User: The target is a 4a-hydroxytetrahydrobiopterin dehydratase from Pseudomonadota. Its site spans a helix, a strand and adjoining loops, and the binder is a nanobody.

Target sequence: MNDDFQGWERRDKPPTLFRRFAFAQYAQTRAFLDALSALSEEIQRHPQNINFGTTYVNITIGAVDDTALSAEDEQFAGRIAALAERGE

Starting nanobody: QVQLVESGGGLVQAGGSLRLSCAASGRTFSIKAMGWFRQAPGKEREFVAAIIWSGGSTYYADSVKGRFTISRDNAKNTVYLQMNSLKPEDTAVYYCAASKRWLAVLFEGDADYWGQGTQVTVSS

Folding the sequences together gives this model.
Amino acid sequence: MNDDFQGWERRDKPPTLFRRFAFAQYAQTRAFLDALSALSEEIQRHPQNINFGTTYVNITIGAVDDTALSAEDEQFAGRIAALAERGE
Amino acid sequence: QVQLVESGGGLVQAGGSLRLSCAASGRTFSIKAMGWFRQAPGKEREFVAAIIWSGGSTYYADSVKGRFTISRDNAKNTVYLQMNSLKPEDTAVYYCAASKRWLAVLFEGDADYWGQGTQVTVSS
């Protein structure tokens, strides 16, 4: 089991960062996803995987192969976490 | 512009499978993502699954994760939704959607192009 990276679970095979974001209600979940969409276009990156429901969003960052996590991946993860901390 | 045409809908028993197809034509080089929404009678249209055109990253509504798989054939400008372990609550009109921005496909109001829909009915 890998240690956290700034609130993200570090995984191997493939090397990825995973985090579940939870919200009180759909409006907050939707606002987070809207902010994520804007961020993705701003920095020209998108998550490898998103799985979401009414009150949570699961995000995986990294490549689909064994490519190591880059500094850009880690910066993206940090930016996403900042969106969830109510910079909405 | 871009036209999206769904096919593959039909009647299936619970526990069964269907594969939906959505063929894109027109100015398809502008599309960054394609996906599926569904709408049951009297309910809001909801996101089901999406795939990023380049690289193949996939996104799912939690209600279908593990049962549905989205895939693409870039040579045919076509996306597929393989629906396994179907349940009566999966009964809906399934709409193909496409967007010029990666994550816009997650939201009905932000998707740029829509198909006419294909009916999926899951009986007990």
């Amino acid at each position: 089991m890998n240690d956290d990276f700034q609130g993200w679970e570090r995984r191997d095979k493939p090397p990825t960062l995973f985090r579940r974001f939870a919200f009180a209600q759909y409006a907050q979940t939707r606002a987070f996803l809207d902010a994520l969409s804007a961020l993705s276009e701003e920095i020209q990156r998108h998550p490898q995987n998103i799985n979401f429901g009414t009150t949570y969003v699961n995000i995986t960052i990294g490549a689909v192969d064994d490519t190591a996590l880059s500094a850009e991946d880690e910066q993206f993860a940090g930016r996403i976490a900042a969106l969830a901390e109510r910079g909405e | 512009q871009v036209q999206l045409v769904e096919s593959g809908g039909g009647l299936v028993q619970a526990g069964g499978s269907l594969r939906l197809s959505c063929a894109a034509s027109g100015r398809t080089f502008s599309i960054k993502a394609m996906g599926w929404f569904r709408q049951a009678p009297g309910k809001e249209r909801e996101f089901v699954a999406a795939i990023i055109w380049s690289g193949g990253s996939t996104y799912y509504a939690d209600s279908v994760k593990g049962r549905f798989t989205i895939s693409r054939d870039n040579a045919k400008n076509t996306v597929y939704l393989q629906m396994n372990s179907l349940k009566p609550e999966d009964t809906a009109v399934y709409y193909c959607a496409a967007s010029k921005r990666w994550l816009a496909v997650l939201f009905e109001g932000d998707a740029d192009y829509w198909g006419q829909g294909t009916q999926v009915t899951v009986s007990s």

How should I read the trials?

Reply: All structures and binding effects here are computed, not measured. Numbering runs sequentially along each chain, not by an antibody scheme. Mutations are always in the binder, and each trial is compared with the template, the best design so far.

User: The first trial is S57->D in CDR2 with L106->F in CDR3. S57 rests against target Q48, while L106 grazes target I50 and F52. What happens?

Reply: The variant is predicted to bind far worse, with no reliable placement on the target. Added charge or bulk may be responsible.

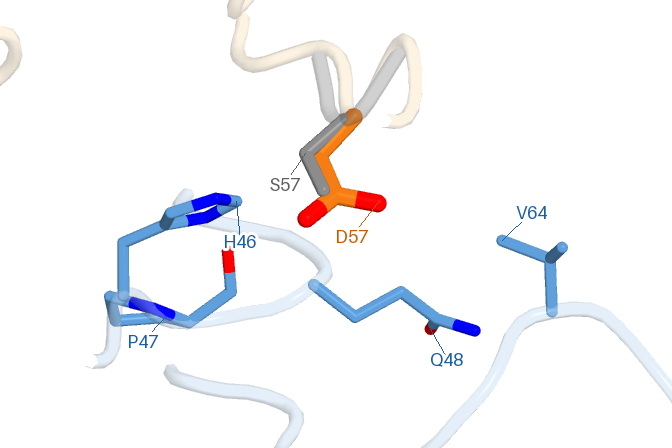
S57->D overlaid on the template pose near H46, P47 and Q48, with the old side chain gray, the new one orange and target residues blue. Each close-up shows one of several predicted models, with close polar atoms joined by dashes; some don't hold up in repeat predictions, and the text doesn't count them.

User: What about I52->M and T58->F in CDR2? I52 touches target H46, and T58 hydrogen-bonds to target N49.

Reply: Predicted binding is much worse, and the pose is uncertain. Phenylalanine has no polar group to offer N49, though methionine could also contribute.

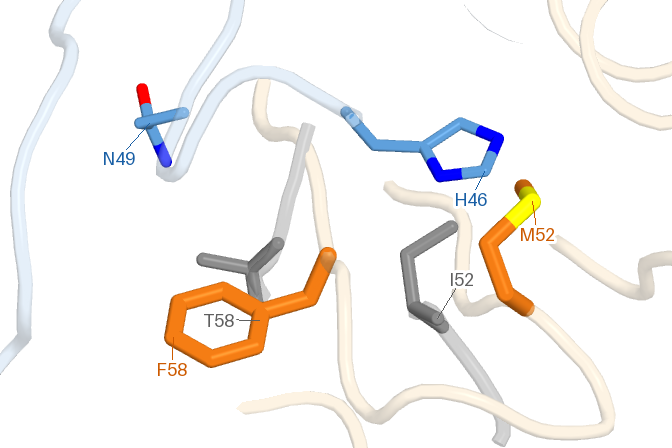
T58->F and I52->M beside target H46 and N49.

User: Next come S57->P and, in CDR3, L103->D. S57 meets target Q48; L103 nestles among target L36, S37, S40 and I50.

Reply: This pair is predicted to bind far worse, without a dependable pose. Aspartate would put charge in a partly greasy hollow, and proline may distort CDR2.

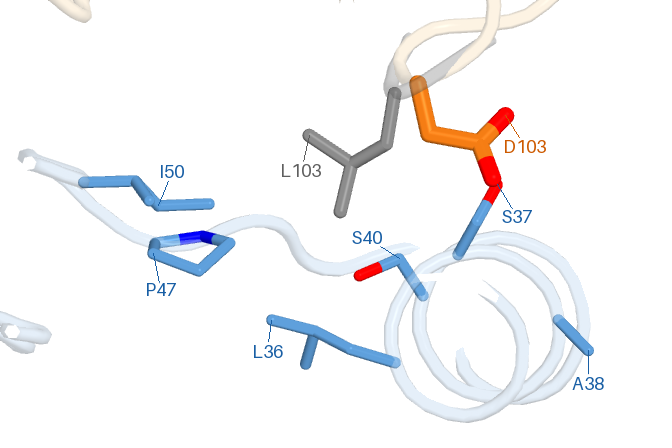
L103->D overlaid on the template pose near target L36, S37, S40 and I50.

User: And Y59->R with F107->Y? Y59 hydrogen-bonds to target H46 and the P47 backbone and lies against N49 and I50. F107 covers target R30 and L33.

Reply: Much worse binding is predicted, and no clear pose emerges. Arginine may replace the ring poorly, or the added hydroxyl may be unwelcome near L33.

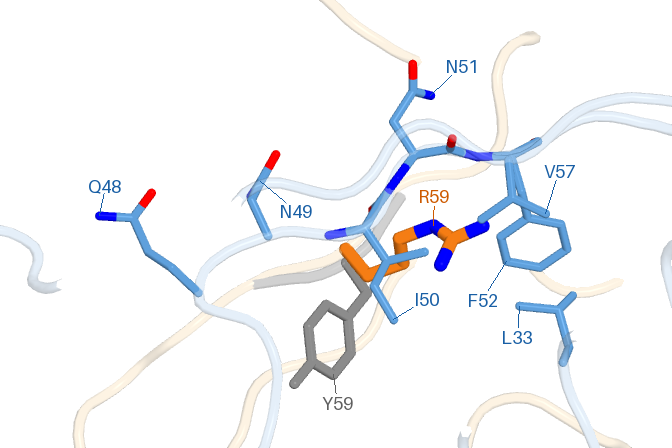
Y59->R overlaid on the template pose near target Q48, N49 and I50.

User: Suppose I52->K, at target H46, joins L103->F, in the hollow by target L36 and I50.

Reply: The binder is predicted to bind far worse and has no settled position. The ring may overfill the hollow, or lysine may suit H46 badly.

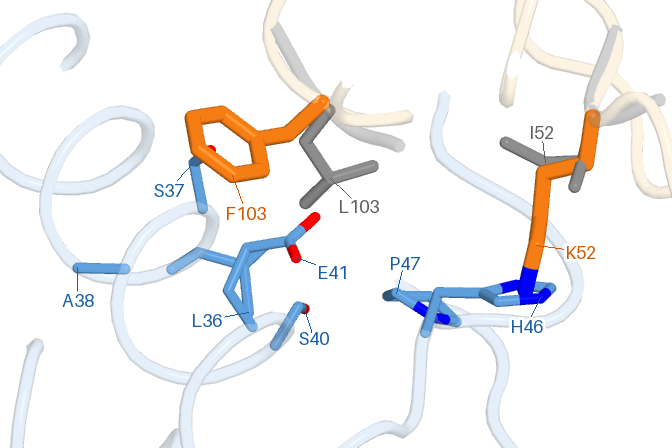
L103->F and I52->K overlaid on the template pose near target L36, S40 and H46.

User: How do T58->E and Y59->E fare? The old residues hydrogen-bond to target N49, and to H46 and P47, respectively.

Reply: They are predicted to bind much worse, leaving the pose unresolved. Adjacent negative charges and the missing ring plausibly disturb contact with the target strand.

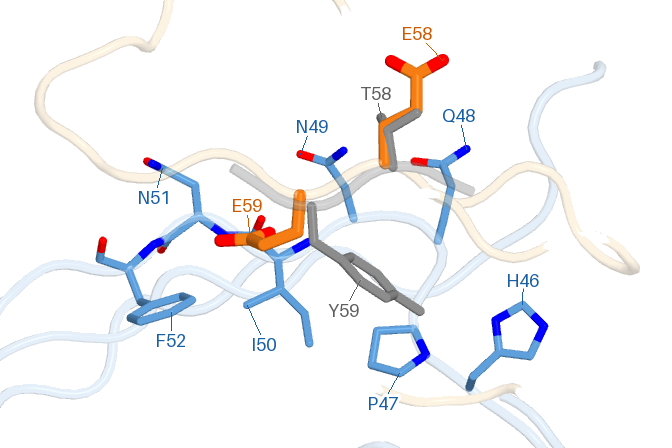
Y59->E and T58->E overlaid on the template pose near target H46, P47 and N49.

User: Another trial pairs I52->F, against target H46, with L106->D, which only brushes target I50 and F52.

Reply: The prediction is far worse binding, with no trustworthy pose. Even a marginal position may resist charge beside hydrophobic residues, though crowding at H46 is also possible.

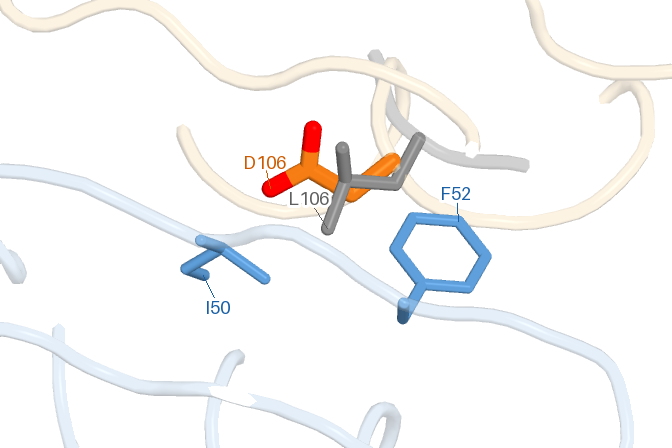
L106->D overlaid on the template pose near target I50 and F52.

User: What of T58->H and W102->S? T58 bonds to target N49. W102, in CDR3, lies across target Q44, R45 and H46, its backbone hydrogen-bonded to E41.

Reply: Together they are predicted to bind far worse, and placement is unreliable. Serine would probably leave that target loop uncovered.

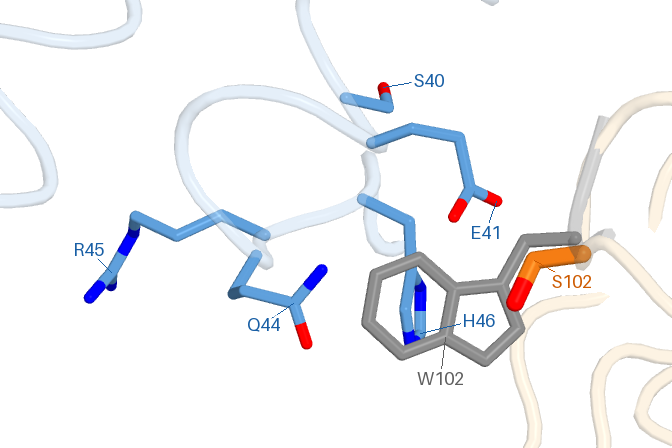
W102->S overlaid on the template pose near target Q44, R45 and H46.

User: Now G55->D and T58->N, both in CDR2. G55 has no steady contact, and T58 bonds to target N49.

Reply: This variant is predicted to bind better and becomes the template. D55 hydrogen-bonds to target H46 and touches V64. N58 keeps the N49 bonds and adds backbone pairing with target Q48 and I50. Binder Y59 loses its H46 bond but leans on P47, and binder D62 loses its bond to target N51. Fuller strand pairing, the new partner for H46, or both may explain the gain.

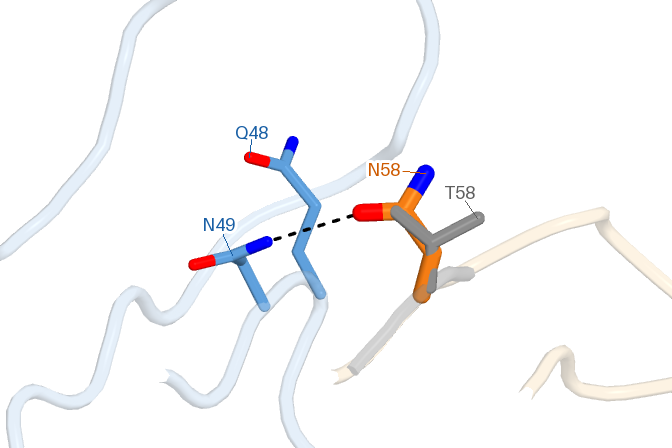
T58->N beside target Q48 and N49.

User: On that template, what about W102->Y and A111->V? W102 contacts target S40, E41 and Q44 through H46; A111 has no lasting contact.

Reply: Better binding is predicted, so both mutations join the template. Y102 keeps the backbone bond to E41 and touches Q44 and H46, while V111 stays off the target. Binder K32 gains a hydrogen bond to target Q44, binder D62 settles against target F52 and G53, and binder D110 no longer sits near the like-charged target D34. CDR3 may seat differently, but neither mutation can be credited alone.

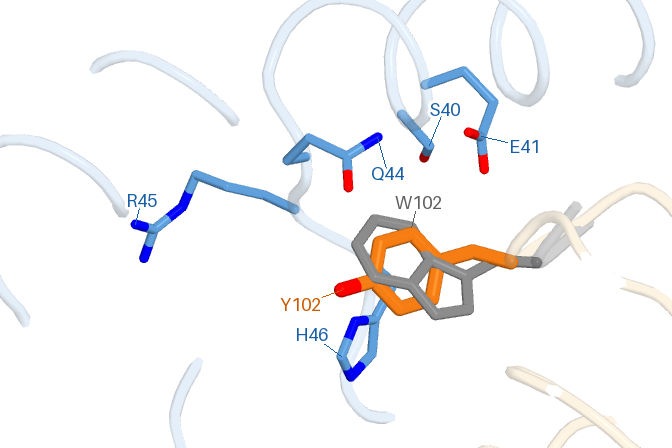
W102->Y beside target E41, Q44 and H46.

User: Then Y102->W with D110->G? Y102 touches target E41, Q44 and H46, and D110 now has no steady partner.

Reply: The variant is predicted to bind about the same, so the template stays. W102 reaches target R45, binder A104 bonds to target S37 through its backbone, and binder F107 meets target D34. The recent K32 and D62 contacts vanish, so gains and losses may cancel.

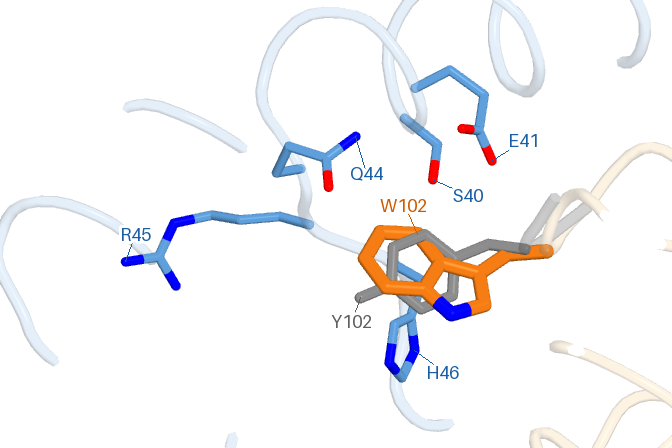
Y102->W beside target Q44, R45 and H46.

User: And the same Y102->W, at that target loop, with F29->S? F29, in CDR1, makes no steady target contact.

Reply: That is predicted to bind worse. W102 again reaches R45, binder K32 loses target Q44, and S29 stays off the target. Since tryptophan is tolerated in the previous trial, F29 may be supporting the binder's own loops.

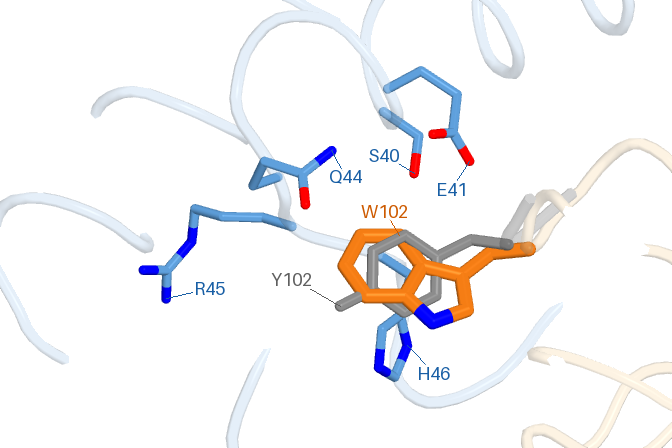
Y102->W near target E41, Q44 and R45.

User: What about V105->I and D110->G in CDR3? Neither old residue steadily touches the target.

Reply: Predicted binding is far worse. The new residues make no steady contact either, and binder D62 slips off target F52 and G53. The contacts hardly explain so large a drop; altered loop shape might.

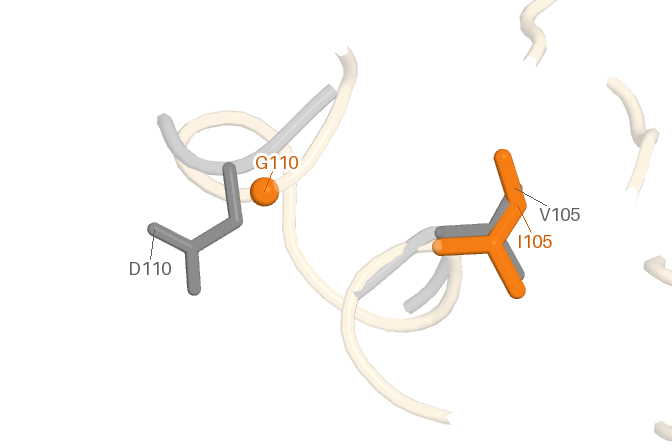
D110->G and V105->I, with the template overlaid on the new pose and no target residue close enough to draw.

User: Next are R101->K and F107->Y. R101 lies against target E41, and F107 against target R30 and L33.

Reply: Although conservative, they are predicted to bind much worse, with no credible pose. Both trials containing Y107 fare badly, which casts suspicion on its hydroxyl without isolating it.

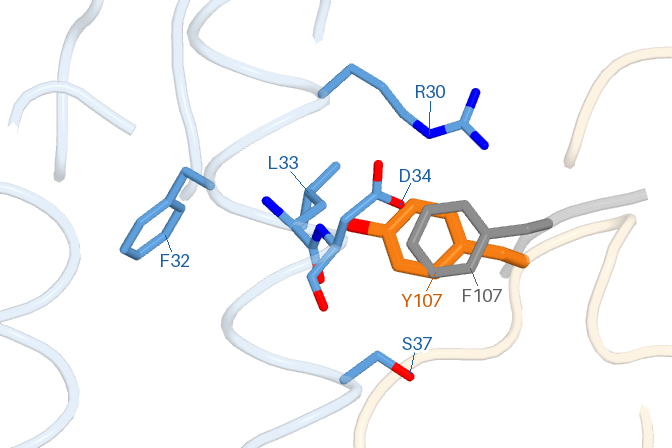
F107->Y overlaid on the template pose near target R30, L33 and D34.

User: How about N58->H and L106->M? N58 bonds with target Q48, N49 and I50, while L106 skims target I50 and F52.

Reply: Worse binding is predicted. M106 rests on I50, but H58 loses the backbone pairing with it, keeping the Q48 and N49 bonds. Binder D62 also loosens from target F52 and G53. Less complete strand pairing may be the cost.

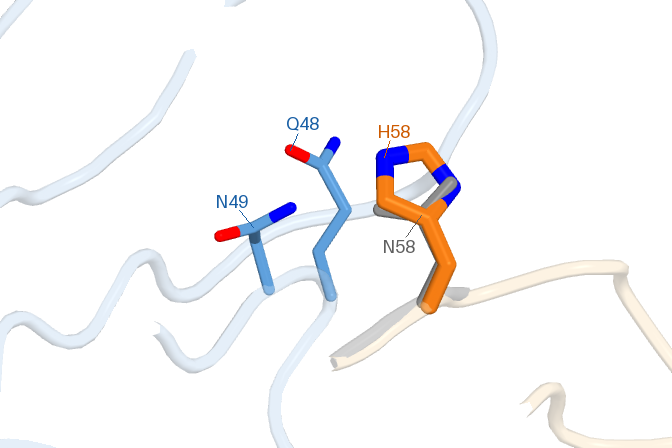
N58->H beside target Q48 and N49.

User: Consider S54->I and D55->E in CDR2. S54 lightly touches target H46, and D55 hydrogen-bonds to it.

Reply: The result is predicted to bind far worse. E55 keeps that bond and lies against H46, I54 has no steady contact, and binder D62 loses side contact with target F52 and G53. Larger residues may strain this turn, though the contacts leave the drop largely unexplained.

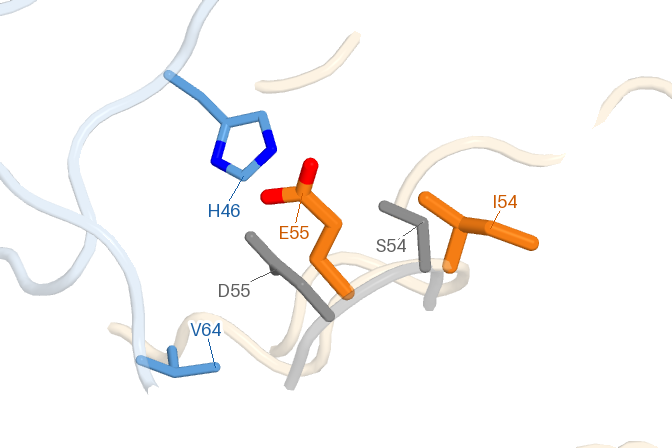
D55->E and S54->I near target H46 and V64.

User: What do S57->F and Y102->R do? S57 meets target Q48, and Y102 covers target Q44 and H46.

Reply: They are predicted to bind much worse, with the pose in doubt. Phenylalanine may crowd Q48, or arginine may sit badly near target R45.

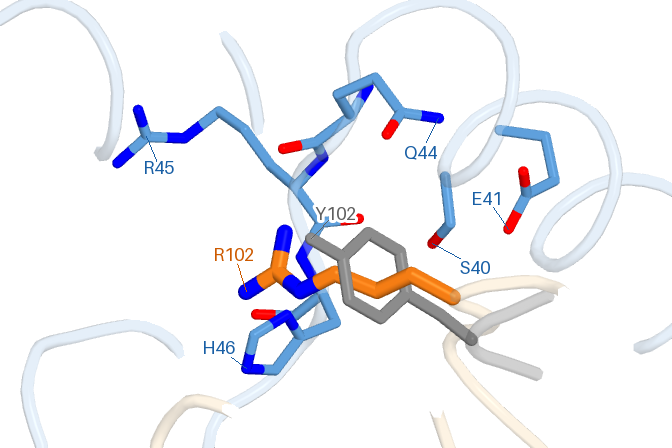
Y102->R overlaid on the template pose near target Q44, R45 and H46.

User: And S57->D, at target Q48, with L103->V? L103 now touches target L36, S37, S40, P47 and I50.

Reply: Far worse binding is predicted, without a convincing pose. Valine may underfill the hollow, but D57 also appears in an earlier poor variant.

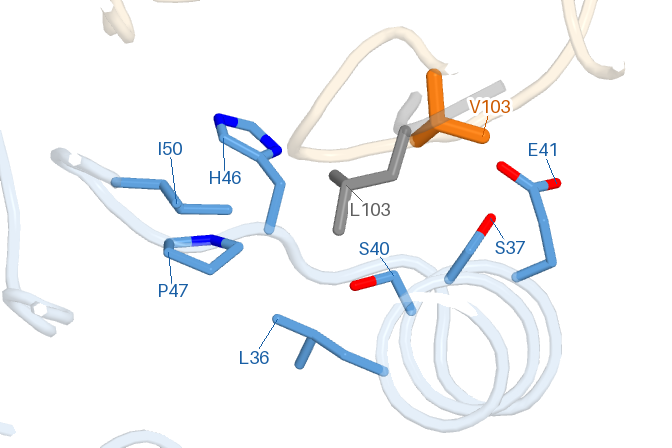
L103->V overlaid on the template pose near target L36, S40, P47 and I50.

User: What about I52->H and Y102->F? Both old residues touch target H46, and Y102 also meets E41 and Q44.

Reply: This variant is predicted to bind far worse. H52 still touches H46, and F102 keeps tyrosine's contacts and adds target S40. However, binder D55 loses its H46 bond, binder Y60 loses backbone pairing with target F52, and binder D62 no longer leans on that residue. Histidine may displace CDR2, though the missing hydroxyl could matter too.

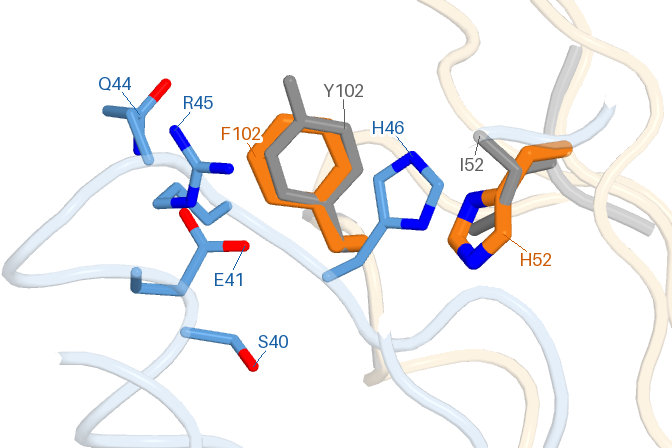
Y102->F and I52->H near target S40, Q44 and H46.

User: Which design comes out best?

Reply: The template carrying G55->D, T58->N, W102->Y and A111->V. It is predicted to bind far better than the start, with a confidently modelled interface.

Final sequence: QVQLVESGGGLVQAGGSLRLSCAASGRTFSIKAMGWFRQAPGKEREFVAAIIWSDGSNYYADSVKGRFTISRDNAKNTVYLQMNSLKPEDTAVYYCAASKRYLAVLFEGDVDYWGQGTQVTVSS

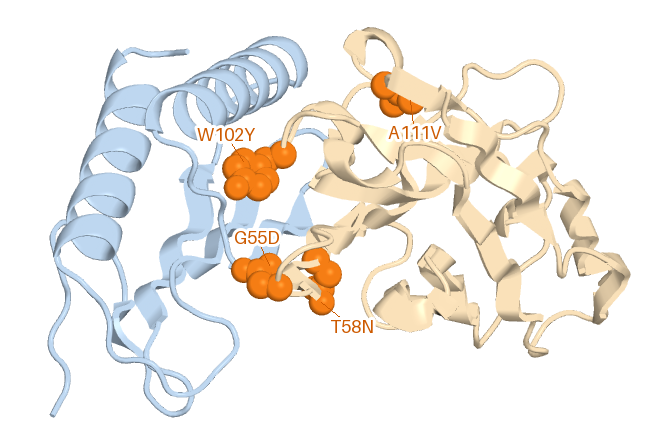
The final complex, with the target pale blue, the binder pale orange and side chains that differ from the start as orange spheres.

User: What does this target want from a binder?

Reply: The predictions favor backbone pairing along target Q48 to F52, supplied by binder N58, Y60 and D62, with Y59 lying against N49 and I50. Around target H46 and Q48, they favor a short hydrogen-bonding acid at binder 55, isoleucine at 52 and a small serine at 57.

In CDR3, they favor tyrosine or tryptophan at 102 over the target loop, leucine at 103 in the hollow by L36 and I50, and phenylalanine at 107 against R30 and L33, with R101 beside E41.

They disfavor charge at binder 57, 59, 103 or 106, resizing L103, and extra bulk at 52, 54 or 57. Even conservative mutations away from the target can accompany large predicted losses. Because mutations come in pairs, these preferences for individual positions remain inferences.